An exposed isoleucine is the landmark of this site on DivK, the polar-differentiation response regulator from Myxococcota. It sits at the start of a helix, with charged residues close by and the largely hydrophobic face of another helix alongside. The design facing it is a helical minibinder of 76 residues.

Target sequence: MDEPRPVLCVEDNDANFALIQLVLESTSLWKVARAIDVDDARLALEERRPDVILLDLDLPGISGLELARELKSSQRWREIPIVVVSASVMQQEHAQAREAGCEFFIEKPFDIEALRALVARAVEAPR

Starting binder: PSDAERMKFYKEEANKILKKAQKVLKQAIKEGDQKKTTFAQAAVDFAKLIKRRKGNVDLAEDFLDILIRLYKMAIQ

Here is the predicted structure of the unmutated complex.
């Protein structure tokens, strides 16, 4: 069996993280690491390069949108696909994240099947 | 059992957990227990999604298992 692929989940809500971890790790395809804010995410990226980042835009302190812009402007990190996870609001934050280069979006609360499919699609998408 | 009967069973089980999670949520809010409130709310929201779900009945057991685990986090 191949090693599970690394996922970085940037999420400050314990239950949202627990749900994401349960959903993805139950497939045995993914190993989900957590970052609770932007500074934590920067440290996690230096420790291990993820194959995909799940990014909640509603983070304490520095906005998740700011992290998305930072990652997509970086030659080192811009190839890592970002799945933007947001509450059902909206169009402005999605438009800004899309403008920054994020291509994958999922709304909370999410369907298990939708989350699994989107993560797989993000990892397999050509860049 | 037929796919319709299996789906009905899984939705009935999700509804039982929904009712339990709603009680836990009300009590957690009353007590000011933020962590329990967060997990109980997530269990409520996810149970509602399972009850409304159409689709592959073979995945419904997986969804129910995840709901049960999430609910157990709310009551710890």
């Amino acid at each position: 069996m191949d090693e599970p692929r690394p996922v970085l989940c940037v999420e400050d809500n314990d239950a949202n993280f627990a749900l994401i971890q349960l959903v993805l790790e139950s497939t045995s395809l993914w190993k989900v690491a957590r970052a609770i804010d932007v500074d934590d995410a920067r440290l996690a990226l230096e420790e291990r390069r993820p194959d995909v980042i799940l990014l909640d835009l509603d983070l304490p302190g520095i906005s998740g949108l700011e992290l998305a812009r930072e990652l997509k402007s970086s030659q080192r990190w811009r190839e890592i696909p970002i799945v933007v996870v947001s509450a059902s609001v909206m169009q402005q934050e999605h438009a800004q994240a899309r403008e920054a280069g994020c291509e994958f979006f999922i709304e909370k609360p999410f369907d298990i099947e939708a989350l699994r499919a989107l993560v797989a699609r993000a990892v397999e998408a050509p860049r | 059992p037929s796919d319709a009967e299996r789906m009905k069973f899984y939705k009935e089980e999700a509804n039982k957990i929904l009712k339990k999670a709603q009680k836990v949520l009300k009590q957690a809010i009353k007590e000011g227990d933020q962590k329990k409130t967060t997990f109980a709310q997530a269990a409520v929201d996810f149970a509602k999604l399972i009850k409304r779900r159409k689709g592959n009945v073979d995945l419904a057991e997986d969804f129910l298992d995840i709901l049960i685990r999430l609910y157990k986090m709310a009551i710890q």

Every structure and effect here is computed rather than measured, with each verdict drawn from comparing predicted interfaces. All substitutions are in the binder, and each mutant is built on and judged against the incumbent, meaning the best design so far.

Take Phe39→Arg, in the binder's second helix, where the phenylalanine lies against the target's Asp14, Ala15 and Ala18. Going by the prediction, this mutant probably binds the target worse. It has no reliable modelled placement, so its contacts are unknown. Arginine could in principle pair with the aspartate, but the two alanines likely suit a nonpolar ring better than a charge.

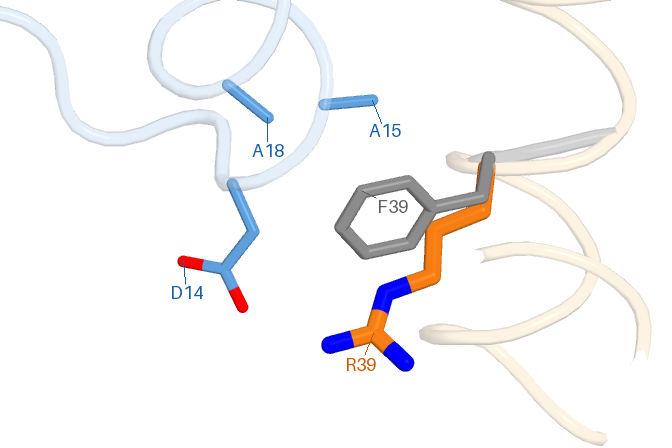
Phe39→Arg laid onto the earlier design's pose, with the old side chain in gray, the new one in orange and the target's Asp14, Ala15 and Ala18 in blue. Dashes in these pictures mark polar contacts in a single prediction; a bond that most other predictions lack is treated as absent in the text.

Phe46→Ala, further along that helix, removes a ring that rests on the landmark isoleucine, the target's Ile112. So here's the deal with this mutant: it is predicted to bind far worse. No convincing docked arrangement emerges, which suggests that the starting interface relies on the ring to stay seated.

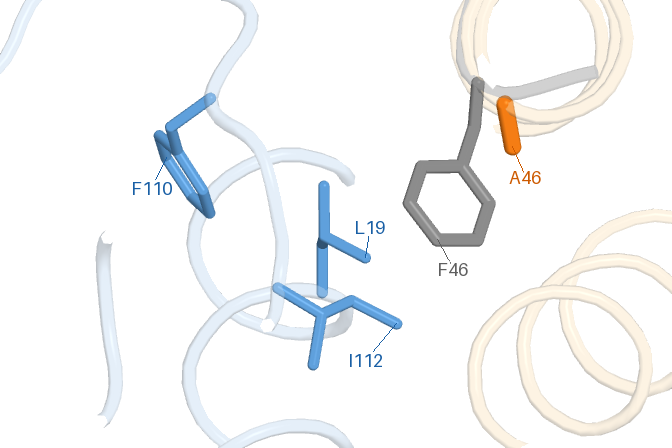
Phe46→Ala overlaid on the earlier pose, with the target's Leu19, Phe110 and Ile112.

In the binder's third helix, Arg69→Ser shortens a side chain that leans on the target's Leu22. Predicted affinity drops sharply relative to the incumbent, and the binder's position becomes uncertain. Arginine has a hydrocarbon stem beneath its charged tip, and serine is presumably too short to cover a leucine in the same way.

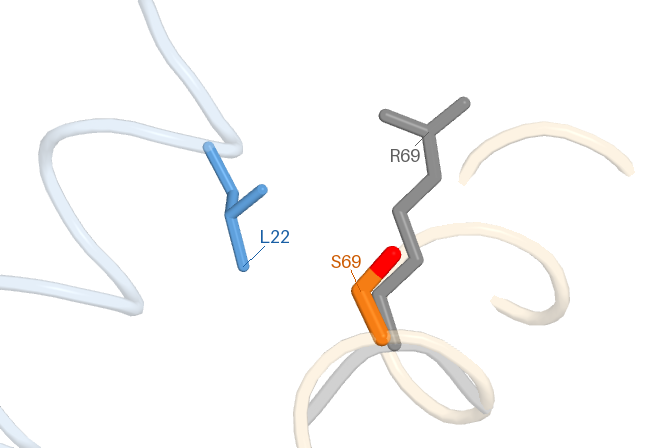
Arg69→Ser beside the target's Leu22.

Arg69→Phe offers the target's Leu22 an aromatic ring in place of that stem. This substitution is expected to lower affinity, and it yields no trustworthy complex. Hydrophobicity alone seems insufficient here, so arginine's flexibility or charge may matter too.

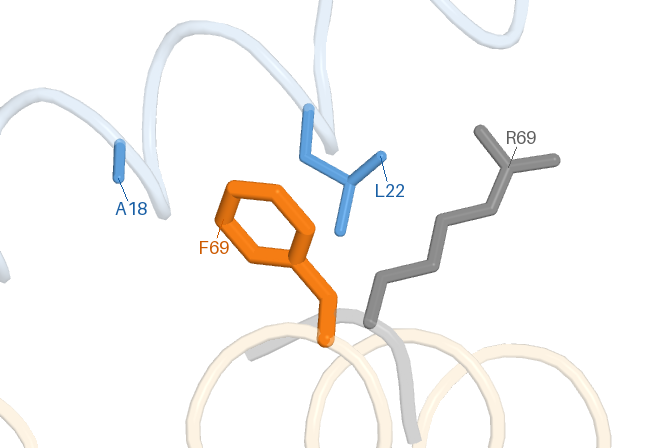
Arg69→Phe with the target's Ala18 and Leu22.

Asp62→Lys reverses the charge of a third-helix residue that forms a salt bridge with the target's Arg116. According to the structural model, it greatly decreases binding. There is no dependable geometry to inspect, but the likely cause is that an attractive pair has become two neighboring positive charges. The starting design remains the incumbent.

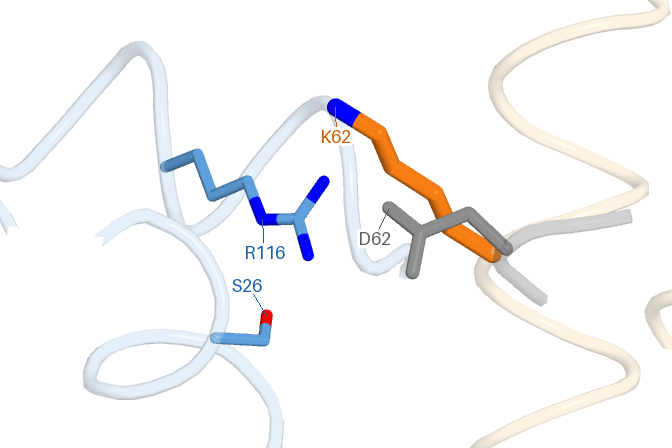
Asp62→Lys superimposed on the earlier pose, with the target's Ser26 and Arg116.

Leu49→Gln puts an amide on the second helix, where leucine touches Pro109 in a target loop. The modelled mutant probably binds better, and it becomes the incumbent. Gln49 only grazes the target's Phe110, Asp111 and Ile112, so the contacts do not really explain the gain. A polar side chain may simply be more comfortable beside exposed backbone and an aspartate.

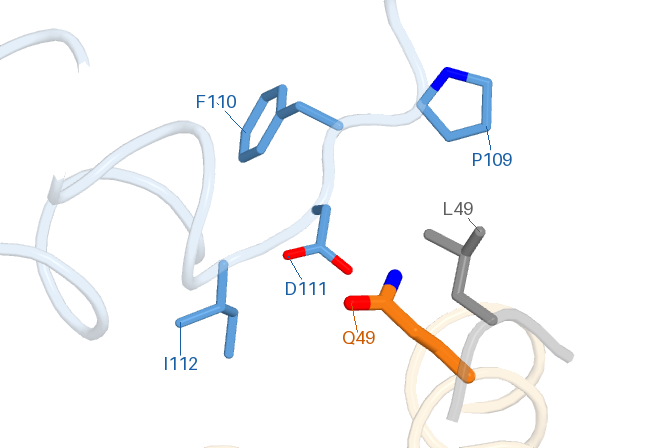
Leu49→Gln with the target's Pro109, Phe110, Asp111 and Ile112.

With Gln49 carried forward, Phe46→Lys replaces a ring that now contacts both Leu19 and Ile112 of the target. Here's the deal with this one: computed binding is much weaker, and the binder cannot be placed with any certainty. Burying a charge between two hydrocarbon side chains is probably costly.

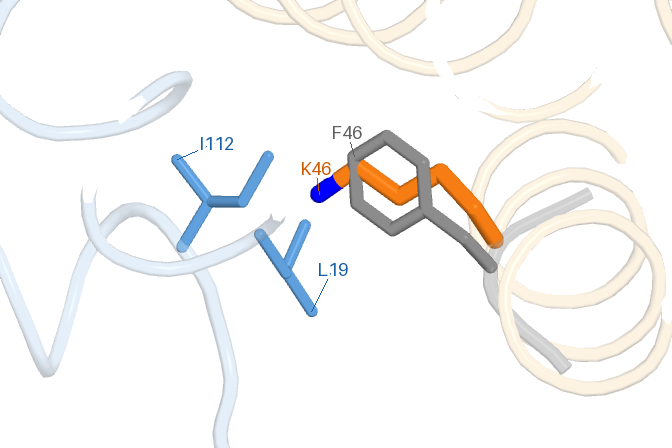
Phe46→Lys laid onto the earlier pose, with the target's Leu19 and Ile112.

Phe63→Ile, in the third helix, swaps a ring touching the target's Ile112 and Glu113 for a smaller, branched side chain. Predicted affinity decreases relative to the incumbent. Ile63 keeps only the Ile112 contact. Elsewhere, binder Lys35 gains packing and a salt bridge with the target's Asp14, and binder Leu70 settles against the target's Leu19. However, binder Phe39 and Met73 lose the target's Asp14 and Ala18, respectively. Branching so near the backbone may shift how the whole binder sits.

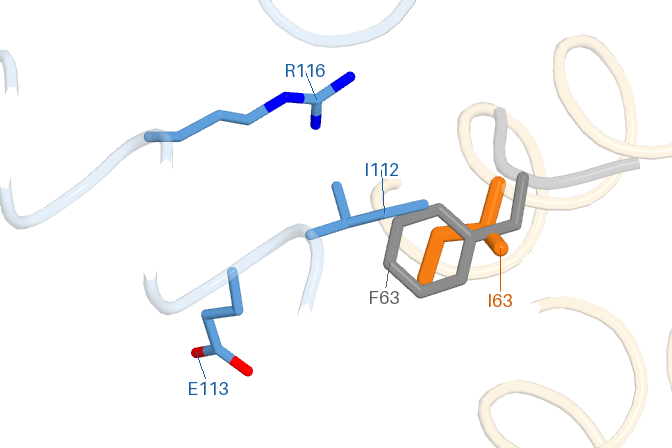
Phe63→Ile with the target's Ile112, Glu113 and Arg116.

Arg69→Phe is also tried on the Gln49 background, where the arginine still rests on the target's Leu22. Here the substitution is expected to lower affinity steeply, and no clear binding mode emerges. Together with the serine mutant, this suggests that the position prefers a long, flexible side chain with a polar end.

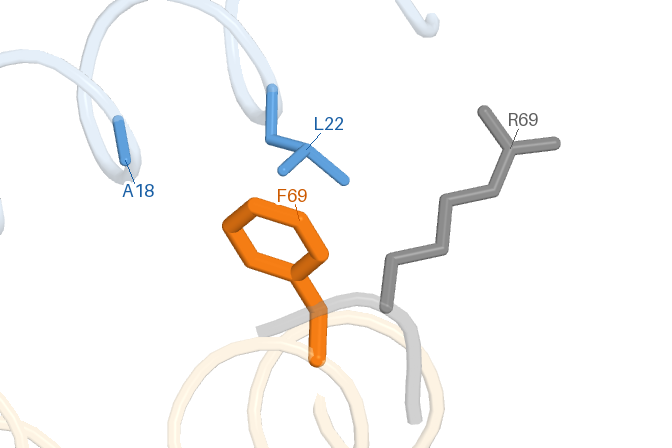
Arg69→Phe in the Gln49 design, with the target's Ala18 and Leu22.

Next door, Leu70→Tyr enlarges a residue that just brushes the target's Leu19 and Leu22. In the structural model, binding decreases a great deal, leaving the docking unresolved. A light contact need not mean spare room: tyrosine may be too bulky here, or its hydroxyl may lack a partner.

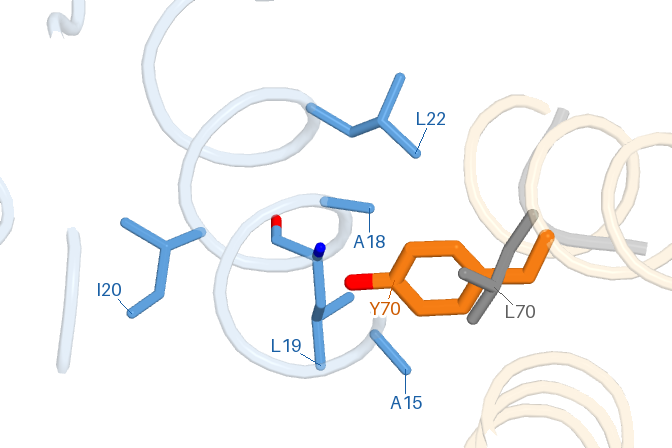
Leu70→Tyr overlaid on the earlier pose, with the target's Ala15, Ala18, Leu19, Ile20 and Leu22.

Ala42→Leu adds bulk to the second helix, where alanine makes glancing contact with the target's Ala15. This mutant probably binds worse, according to the prediction. Leu42 does pack against the target's Ala15 and Leu19, and binder Lys35 gains a salt bridge to the target's Asp14, but binder Ile66 comes away from the target's Val23. The leucine may act as a wedge, making local contacts at the third helix's expense.

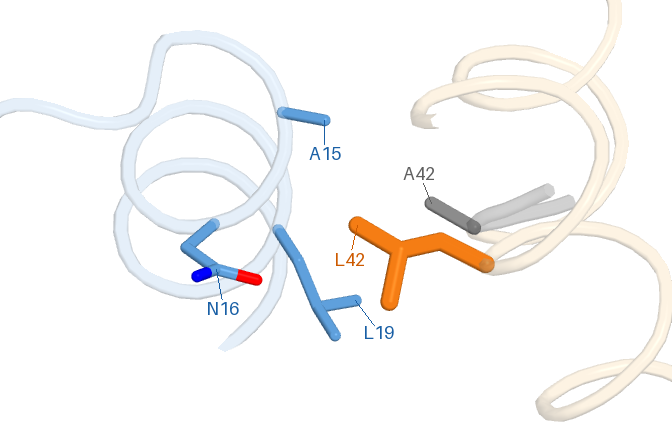
Ala42→Leu with the target's Ala15, Asn16 and Leu19.

Leu59→Ser changes a third-helix residue lying against the target's Glu113. The deal here is that predicted binding stays about the same. Ser59 hydrogen-bonds to that glutamate, plausibly making up for the lost packing. The incumbent keeps its leucine.

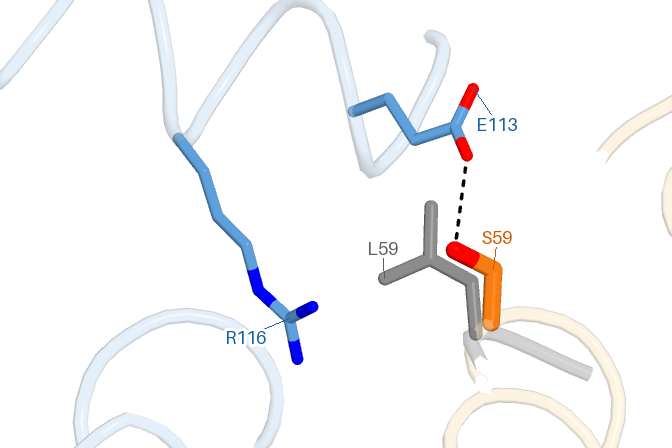
Leu59→Ser with the target's Glu113 and Arg116.

Phe63→Met puts an unbranched side chain where the ring meets the target's Ile112 and Glu113. Computed affinity increases relative to the incumbent, so Met63 is carried forward with Gln49. The methionine contacts the target's Ile112, which binder Leu59 now reaches as well. Both replacements at position 63 give up the glutamate contact, so the difference between them probably lies in shape: methionine can bend to fit where isoleucine cannot.

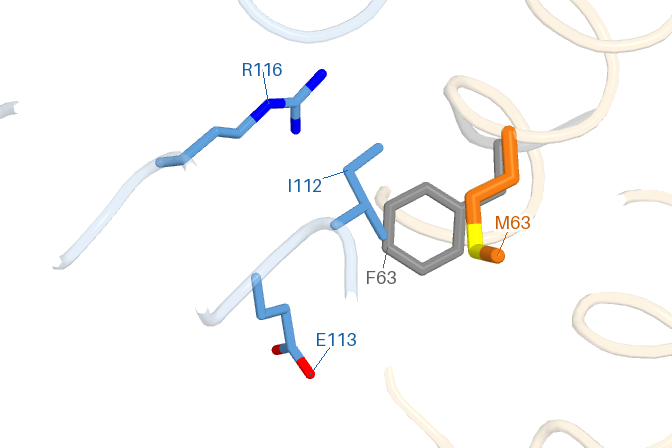
Phe63→Met with the target's Ile112, Glu113 and Arg116.

On this incumbent, Phe46→Ala removes a ring whose partner is the target's Leu19. The substitution is expected to lower affinity by a wide margin. Ala46 scarcely reaches the target's Ile112, while binder Phe39 loses the target's Asp14 and binder Leu59 loses that isoleucine. Binder Lys35 gains packing and a salt bridge with the same aspartate, and Gln49 hydrogen-bonds to the target's Phe110 backbone. In this background, those gains apparently cannot replace the lost packing.

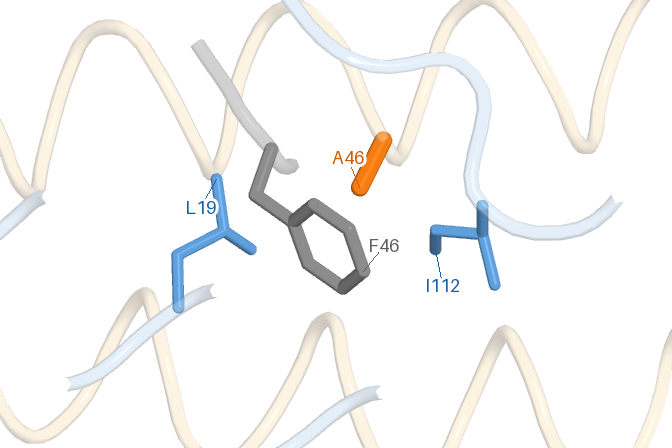
Phe46→Ala in the Gln49/Met63 design, with the target's Leu19 and Ile112.

Thr38→Asp introduces a charge early in the second helix, where threonine sits against the target's Ala15. According to the structural model, it increases binding, and Asp38 joins Gln49 and Met63 in the incumbent. The aspartate hydrogen-bonds to Asn13 in a target loop. That directional interaction may hold this end of the helix more precisely than a small packing contact does.

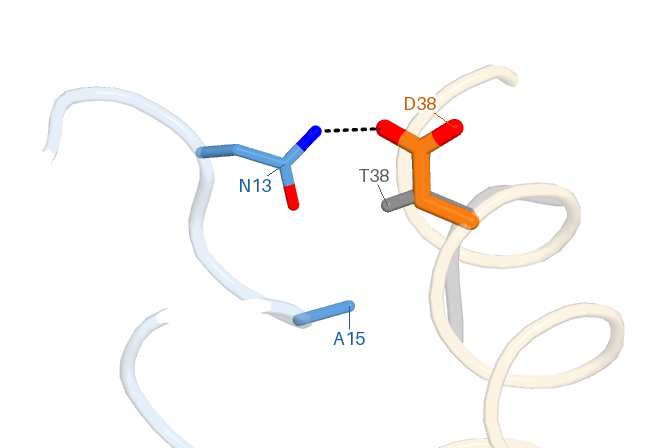
Thr38→Asp with the target's Asn13 and Ala15.

With Asp38 in place, Phe46→Ala takes away a ring touching the target's Leu19 and Ile112. The prediction is that this mutant probably binds better, and it is kept. Ala46 only skims the target's Ile112, but binder Gln49 now packs against the target's Asp111 and Ile112 and hydrogen-bonds to the latter's backbone. Only Asp38 distinguishes this mutant from the previous Ala46 one, so the reversal depends on it. Perhaps, once the helix is secured at that end, removing the ring lets Gln49 move closer without unseating the binder.

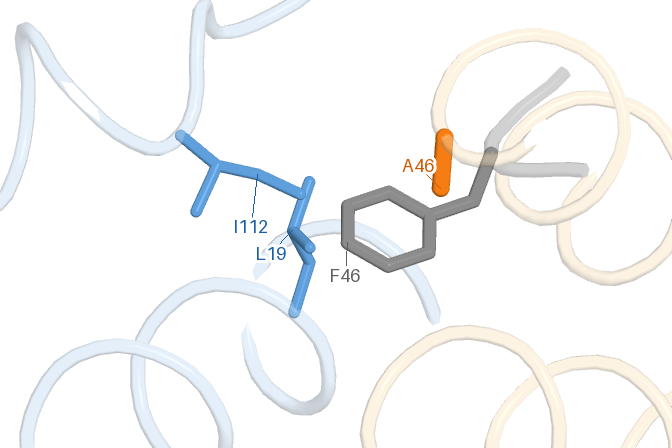
Phe46→Ala in the Asp38/Gln49/Met63 design, with the target's Leu19 and Ile112.

The best design overall combines Thr38→Asp, Phe46→Ala, Leu49→Gln and Phe63→Met, and is predicted to bind far better than the start.

Its sequence: PSDAERMKFYKEEANKILKKAQKVLKQAIKEGDQKKTDFAQAAVDAAKQIKRRKGNVDLAEDMLDILIRLYKMAIQ

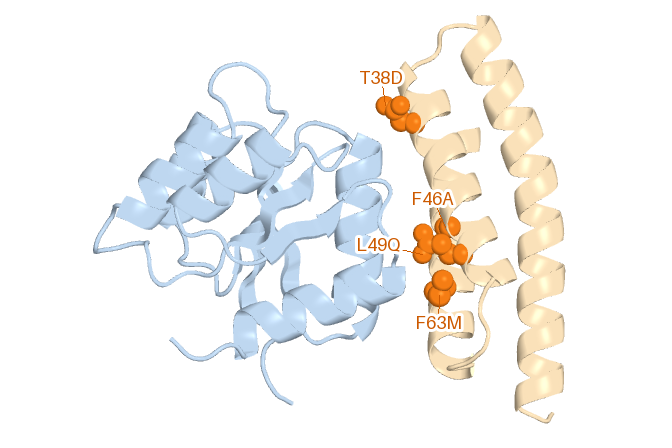
The whole final complex, with the target in pale blue, the binder in pale orange and the side chains that differ from the start as orange spheres.

For this target, the predictions favor a hydrophobic center with carefully sized side chains. On the binder, that means an aromatic Phe39 over the target's Ala15 and Ala18, a flexible Met63 against its Ile112, a long Arg69 across its Leu22, and Leu70 against its Leu19 and Leu22. Binder Ile66 and Met73 complete the modelled patch, though neither is varied here.

Around that center, they favor matched polar groups: binder Asp38 for the target's Asn13, Gln49 for the backbone of its Phe110 and Ile112, and Asp62 for its Arg116. Binder Lys35 and Arg53 add salt bridges to the target's Asp14 and Glu113, respectively, although their individual worth is untested. Binder position 59 accepts leucine or serine about equally.

The binder substitutions they disfavor are a positive charge at 39, 46 or 62, leucine at 42, tyrosine at 70, isoleucine at 63, and serine or phenylalanine at 69. Position 46 depends on its surroundings: the predictions prefer phenylalanine while residue 38 is threonine, and favor alanine only once Asp38 is present alongside Gln49 and Met63.